Mutating a minibinder against 3-methylfumaryl-CoA hydratase

The target is 3-methylfumaryl-CoA hydratase from Alphaproteobacteria, possibly one domain of it.

Target sequence: MTGPLLPGESLPEIVMVPAALQLFRYSAVTWNAHRIHYDHEWAAHEGHGGLVVHSHLHAANVLRALTQGLGSEWHVRKVAYRIVRSAVAGDTLTARAELTERSADGRTLIFALREYNQNGDSCLEGSATAETRR

Starting binder sequence: GEFTEIDLLKDARFFIHHLAADPELGVDLSLLRDVYYEGNTIVLVFDESAKEDPEVVEKVVREVDKLKADDIEIALSFV

The predicted pose of the binder on its target:
């Protein structure tokens, strides 16, 4: 956790269990009025098994794994991701960032991003680039 | 789904997403009205009443500072 990270190693995992209130507040703060995120009857009407987690909230979960694991020496420059399985309130979503490359000059890190639900199913795939602050 | 790309030097909205996703931040994010880039400055626009709650401003600035690139400056605006 505290020493230099080597390719093939992962940052500490972050676990998020989205609650209905969290999704409601997230919609409010981000100006997302889609009812599938906070209205059980509407989500069921549209065929979902519960209140749907926002795509950007999945991304924020993996971004937190990076920012908490990298500390202040690095800043995240770019994140690319896609949602490969939906999630709903109450799911346990575990974010993992694995270092795949450290540049030759040591100034850039490339991470593979993954997020898994309580069943071990992948919910998010992606990558991130971090740069040293100096 | 399709890949979404976020460039943190260009997409200031993601700072709001980052802040909103942290359940332990413990501040009233309704006081943060907008976040945008103006050149190499990220502008945090707070409601005027946030001056009466400096903890909100301090925590948001701290989290943005952790996430931003080194050559980006932070500016505060109160409206």

All structures and binding changes here are computed predictions, not measurements.

Round 1 mutates the starting binder, the first template, from E to I at position 2, L to W at position 9 and K to Q at position 68. The variant ranks far lower. In the template, E2 grazes target Y81 and R82, L9 rests on target R77, and K68 has a backbone hydrogen bond to target R133. The variant cannot be placed reliably on the target, so contacts cannot explain the drop. The template stays.

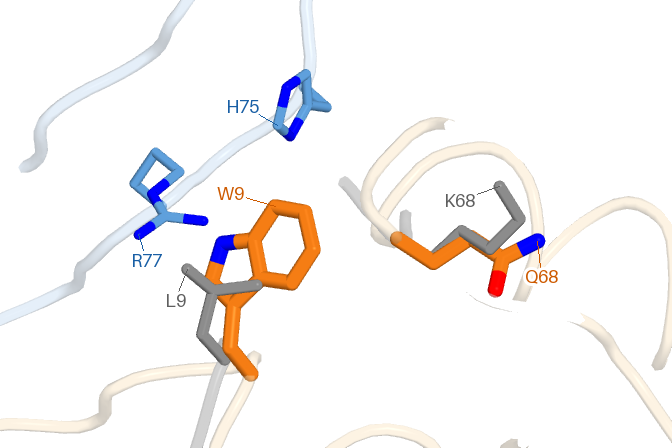
Binder L to W at position 9 and K to Q at position 68, with old side chains gray, new ones orange, and target H75 and R77 blue. In every panel, a dashed line is a polar contact in that particular model; some don't hold up in repeat predictions, and the text doesn't count them.

Round 2 tries T to V at position 4, L to K at position 9 and V to E at position 45. Predicted affinity is higher. Like threonine, V4 pairs its backbone with target Y81 and lies against that residue, and a nonpolar, strand-favoring side chain may suit the ring better. Binder K9 still touches target R77 despite their shared charge, while E45 has no lasting target contact. No mutation can be credited alone, and all three enter the template.

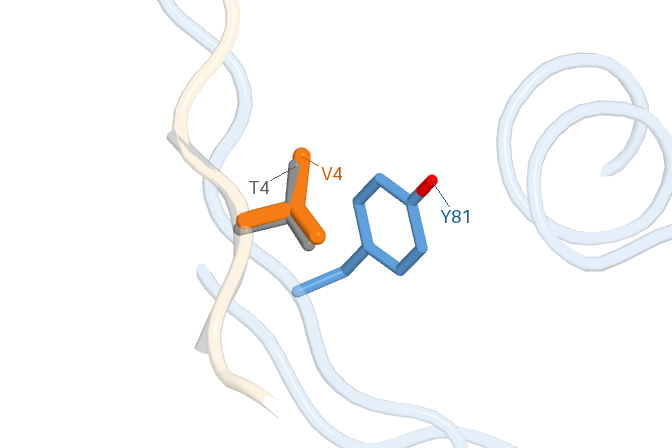
Binder T to V at position 4, with target Y81.

Round 3 changes F to L at position 3 and H to I at position 18. The pair is expected to enhance affinity. Binder L3 adds target A80 to the Y81 and R82 contacts of phenylalanine. Binder I18 meets target L63 as histidine did, plausibly a better hydrophobic match. Elsewhere, binder G1 gains a backbone hydrogen bond to target R82, and binder L67 shifts from target L63 to T67. Both mutations are carried forward.

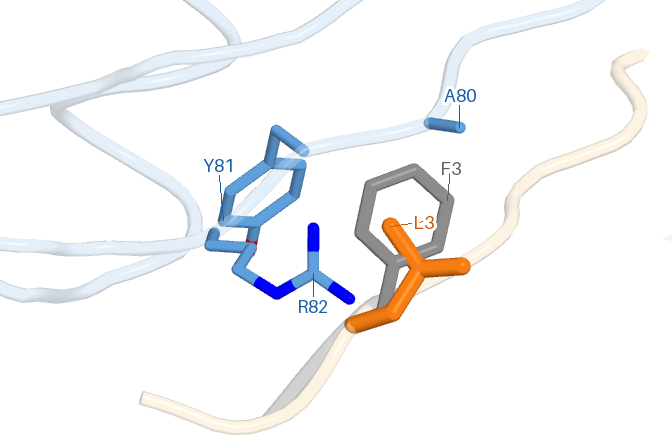
Binder F to L at position 3, with target A80, Y81 and R82.

Round 4 combines L to W at position 3, D to Y at position 7 and D to Q at position 70. This is a poorer predicted binder and is set aside. Binder W3 extends to target E125 and G126. However, Y7 trades a salt bridge with target R77 for a hydrogen bond to target K78, and Q70 gives up the salt bridge with target R133. Losing two charge pairs may outweigh the wider contact.

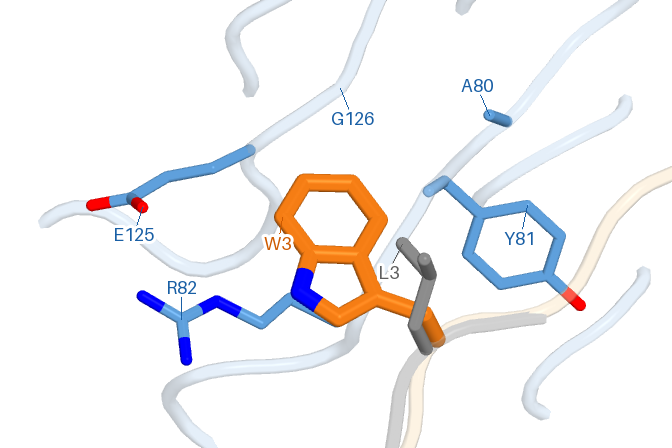
Binder L to W at position 3, with target A80, Y81, R82, E125 and G126.

Round 5 introduces H to A at position 17, R to K at position 33 and A to P at position 69. Predicted affinity is lower, so the template stands. Binder H17 hydrogen bonds to target Y26 and nestles against Y26, T30 and H56, whereas alanine retains only packing with Y26. Binder K33 gains a backbone hydrogen bond to target W31, and P69 keeps alanine's contact with target H75. The missing histidine seems the likeliest cost.

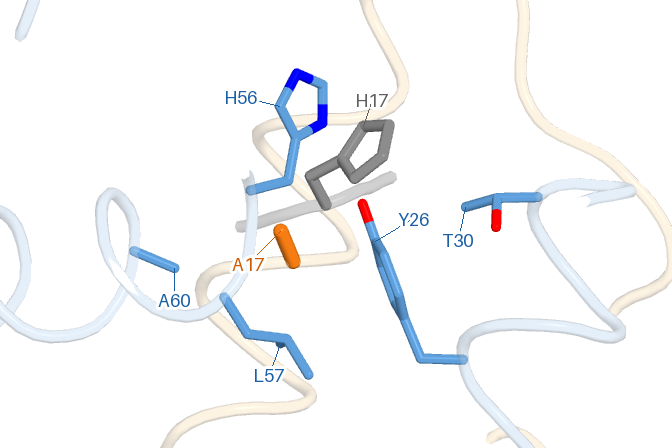
Binder H to A at position 17, with target Y26, T30 and H56.

Round 6 tests D to Q at position 7, I to R at position 16 and A to G at position 69. The set is predicted to destabilize the complex greatly and is dropped. Neutral Q7 loses the salt bridge with target R77, and G69 hardly reaches target H75. Binder R16 hydrogen bonds to the backbone of target V29, which isoleucine only brushed, but this apparently does not compensate.

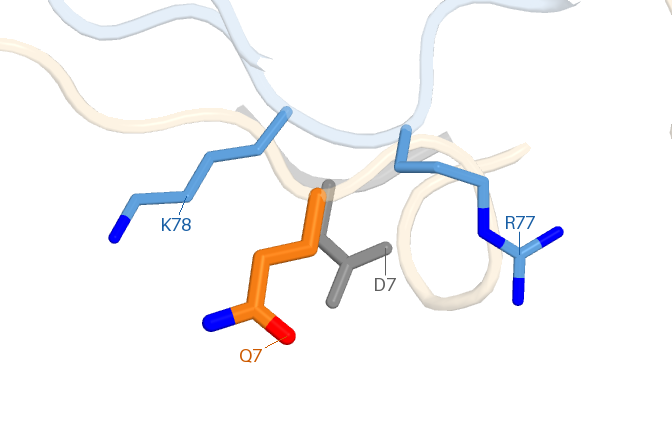
Binder D to Q at position 7, with target R77 and K78.

Round 7 makes I to L at position 6 and L to M at position 67. The design ranks lower and is not kept. Binder L6 preserves the backbone pairing with target V79, and M67 still sits on target T67, so the contacts offer little explanation. Leucine may support the strand less well than isoleucine, and binder K68 now lies near the similarly charged target R133.

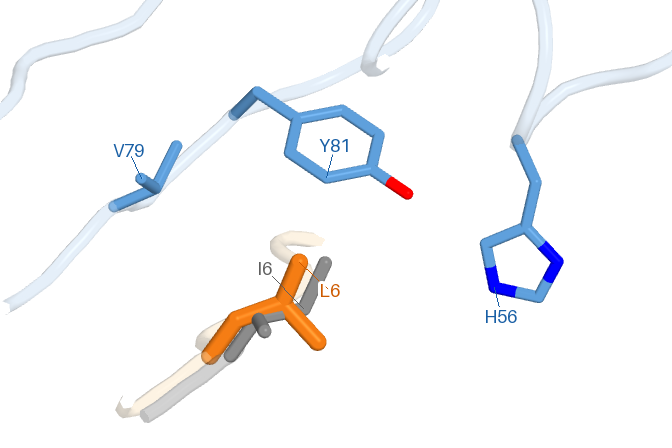
Binder I to L at position 6, with target H56, V79 and Y81.

Round 8 brings L to F at position 3, A to P at position 69 and D to G at position 71. Predicted affinity is essentially unchanged, and the template is retained. Binder F3 and P69 touch the same target residues as their predecessors, position 71 has no steady partner, and G1 loses its hydrogen bond to target R82. Restoring phenylalanine at no net cost hints that I18 mattered in round 3, though the accompanying mutations leave this open.

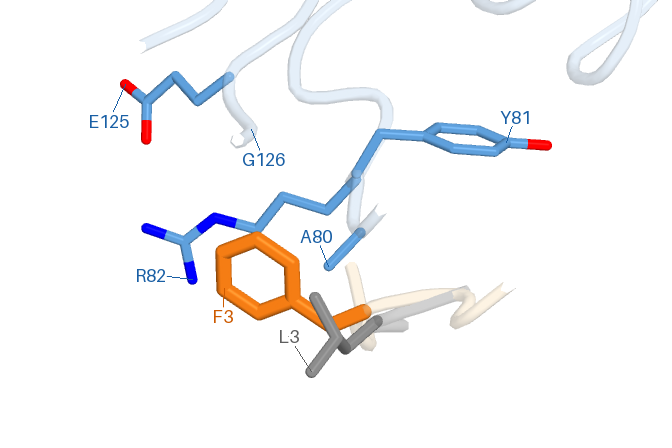
Binder L to F at position 3, with target A80, Y81 and R82.

Round 9 pairs E to D at position 5 with I to S at position 16. These are expected to reduce affinity sharply, and neither is adopted. Both positions only skim the target before and after, yet binder H17 loses its hydrogen bond to target Y26. The effect may be indirect, since aspartate is a poor strand former and serine removes hydrophobic bulk next to H17.

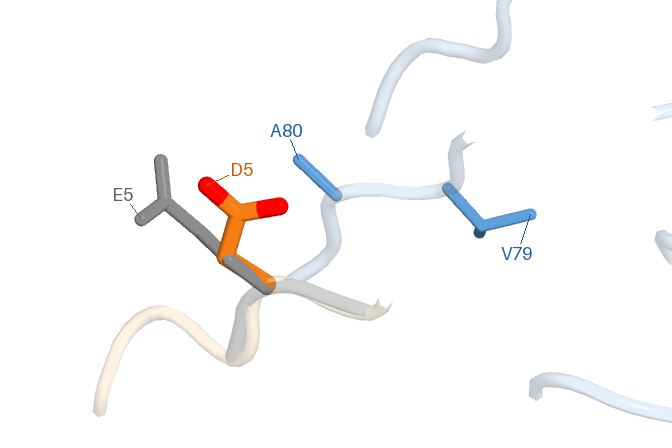
Binder E to D at position 5, with target V79 and A80.

Round 10 changes I to R at position 6 and H to V at position 17. The result is a much poorer predicted binder and is discarded. Binder R6 keeps its backbone pairing with target V79 and adds packing there. Binder V17 retains target H56 and makes a backbone hydrogen bond to target Y26, but no longer packs against Y26 or T30. Binder F14 also leaves target H56. Valine probably cannot fill the space of the histidine ring.

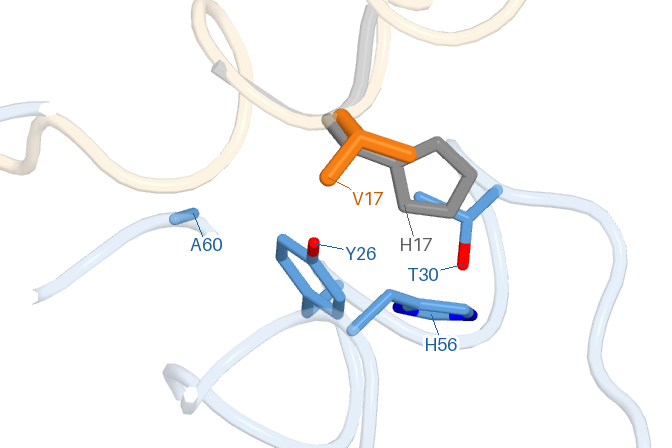
Binder H to V at position 17, with target Y26, T30, H56 and A60.

Round 11 tries F to Y at position 15, L to N at position 25 and A to P at position 69. Together they are predicted to stabilize the complex, and they join the template. Binder positions 15 and 25 have no persistent target contact in either form. Binder P69 stays on target H75, and binder D65 gains a backbone hydrogen bond to target R133. Proline might stiffen its loop, but it also appears in rounds 5 and 8 without a net gain, so the cause is unclear.

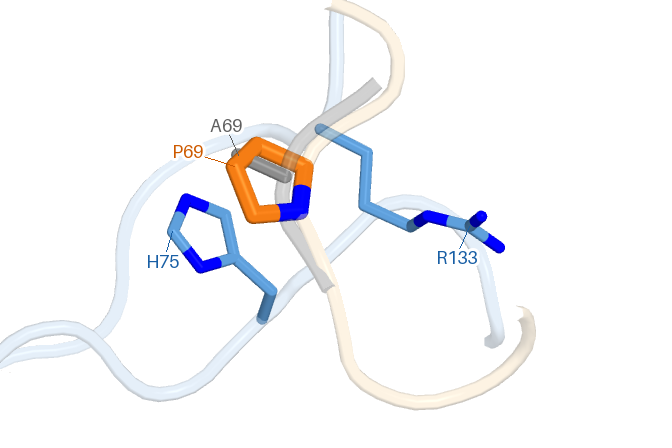
Binder A to P at position 69, with target H75 and R133.

Round 12 combines L to M at position 3, A to N at position 20 and D to N at position 22. Predicted affinity is far lower, and the template holds. Binder M3 and N20 keep the partners of the old residues. Binder N22 still touches target R64 but lacks the charge for aspartate's salt bridge. That loss is the most visible explanation, although asparagine may also weaken the helix at position 20.

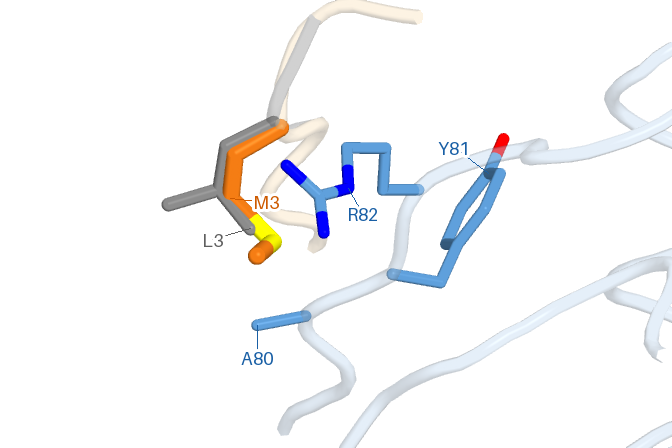
Binder L to M at position 3, with target A80, Y81 and R82.

Round 13 introduces L to M at position 8, I to K at position 18 and P to M at position 23. The variant ranks much lower and is left behind. Binder M8 loses target V76, while M23 picks up target R25 and V29. Binder K18 reaches beyond target L63 to A60 and R64, placing a positive charge by a nonpolar patch and an arginine, probably a poor match. Binder H17 keeps only a backbone hydrogen bond with target Y26.

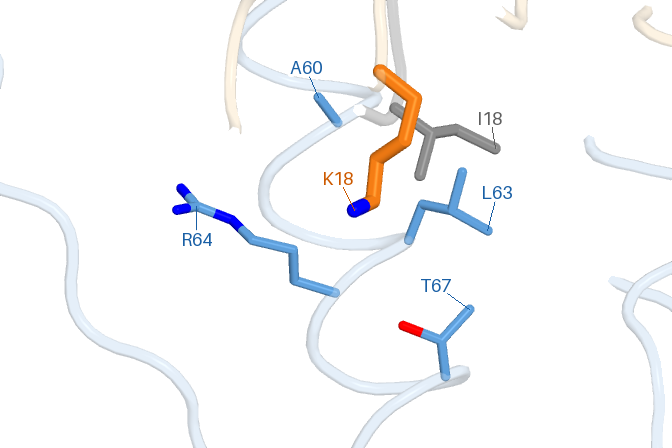
Binder I to K at position 18, with target A60, L63, R64 and T67.

Round 14 tests E to F at position 5, H to Q at position 17 and D to I at position 34. The combination is expected to reduce affinity and is not carried on. Binder F5 settles onto target A80, and I34 loses a faint contact with target W31. Binder Q17 touches target Y26 and H56 but misses T30 and the Y26 hydrogen bond, suggesting that polarity alone does not replace histidine.

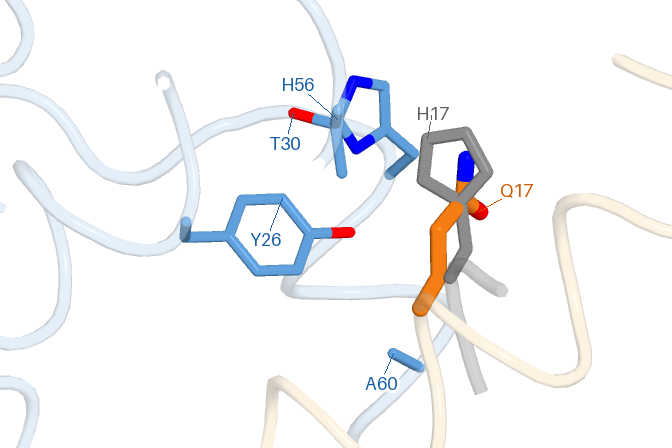
Binder H to Q at position 17, with target Y26, T30, H56 and A60.

Round 15 makes I to V at position 6, K to Y at position 9 and A to Y at position 21. Predicted affinity falls steeply, leaving the template in place. Binder V6 and Y9 keep the earlier contacts. Where alanine touched only target A60, Y21 also reaches target M16, L57, N61 and R64, hydrogen bonding to the last two. Meanwhile, binder H17 stops packing against target Y26, as does binder D22 against target R64. The large ring may be displacing its neighbors.

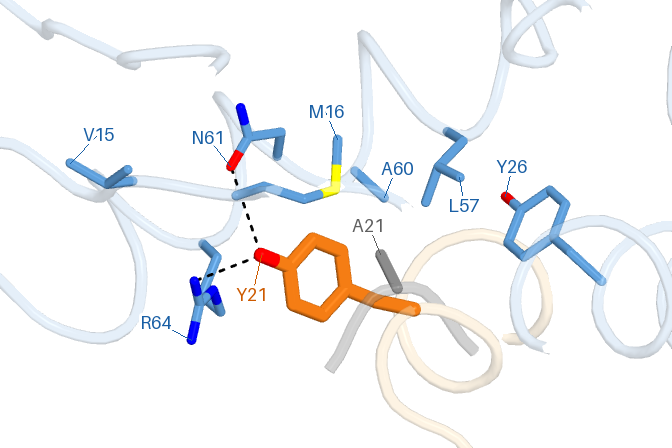
Binder A to Y at position 21, with target M16, L57, A60, N61 and R64.

Round 16 brings V to L at position 4, L to N at position 8 and F to H at position 14. These are predicted to destabilize the complex severely, and none is kept. Binder L4 behaves like valine at target Y81. Binder N8 swaps packing with target V76 and R77 for a hydrogen bond to the V76 backbone, and H14 holds target L63 but loses H56. Reduced hydrophobic contact is a plausible cause.

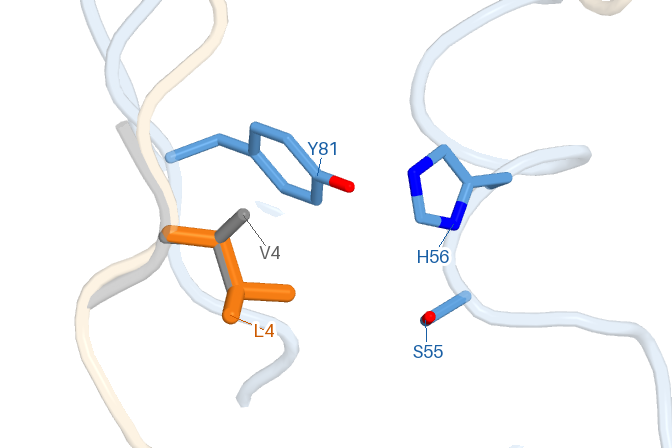
Binder V to L at position 4, with target S55, H56 and Y81.

Round 17 pairs G to Y at position 1 with I to E at position 6. This design ranks far lower and is set aside. Binder Y1 lies against target R82, I83 and V84 but forfeits glycine's backbone hydrogen bonds to R82 and I83. Binder E6 stays paired with target V79 and now packs against it, which may carry a cost for shielding a charge from water.

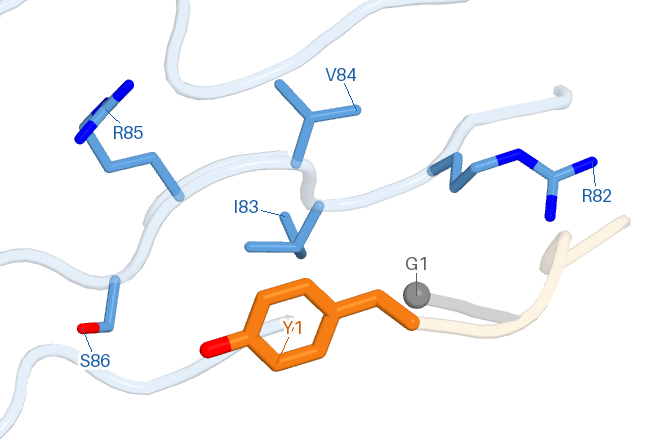
Binder G to Y at position 1, with target R82, I83 and V84.

The best design overall is the round 11 template, a far better predicted binder than the start, with a confidently modelled interface. It carries V4, K9 and E45 from round 2, L3 and I18 from round 3, and Y15, N25 and P69 from round 11.

Final sequence: GELVEIDLKKDARFYIHILAADPENGVDLSLLRDVYYEGNTIVLEFDESAKEDPEVVEKVVREVDKLKPDDIEIALSFV

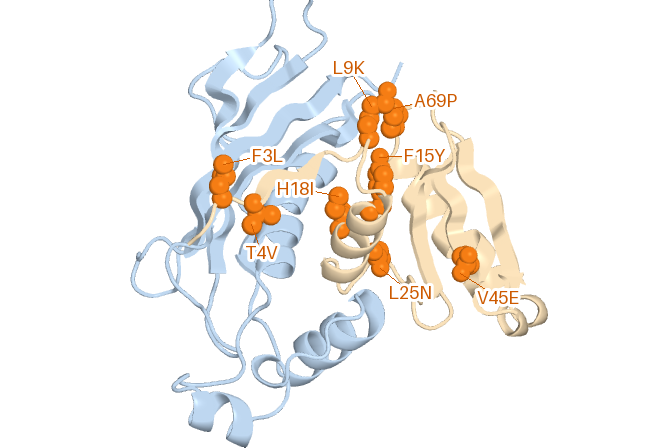
The final complex, with the target pale blue, the binder pale orange, and side chains that differ from the start as orange spheres.

Because the mutations come in groups, preferences at single positions are inferences. The predictions favor a binder that pairs its backbone along the target's strand, with binder positions 1, 4, 6 and 8 bonding to target I83, Y81, V79 and R77. They favor glycine at binder position 1, leucine or phenylalanine at 3, valine at 4, isoleucine at 6 and leucine at 8.

Against the target's helices, the predictions favor binder H17 for target Y26, T30 and H56, hydrophobic binder F14 and I18 for target L63, and a small residue at 21 opposite target A60. Acidic binder residues at 7, 22 and 70 complement target R77, R64 and the R133 and R134 pair, respectively, while binder P69 fits beside target H75.

The predictions disfavor designs that neutralize those aspartates, replace H17, put polar or charged side chains at binder positions 6, 8, 14, 16 or 18, or gain bulky contacts at the expense of existing hydrogen bonds and salt bridges.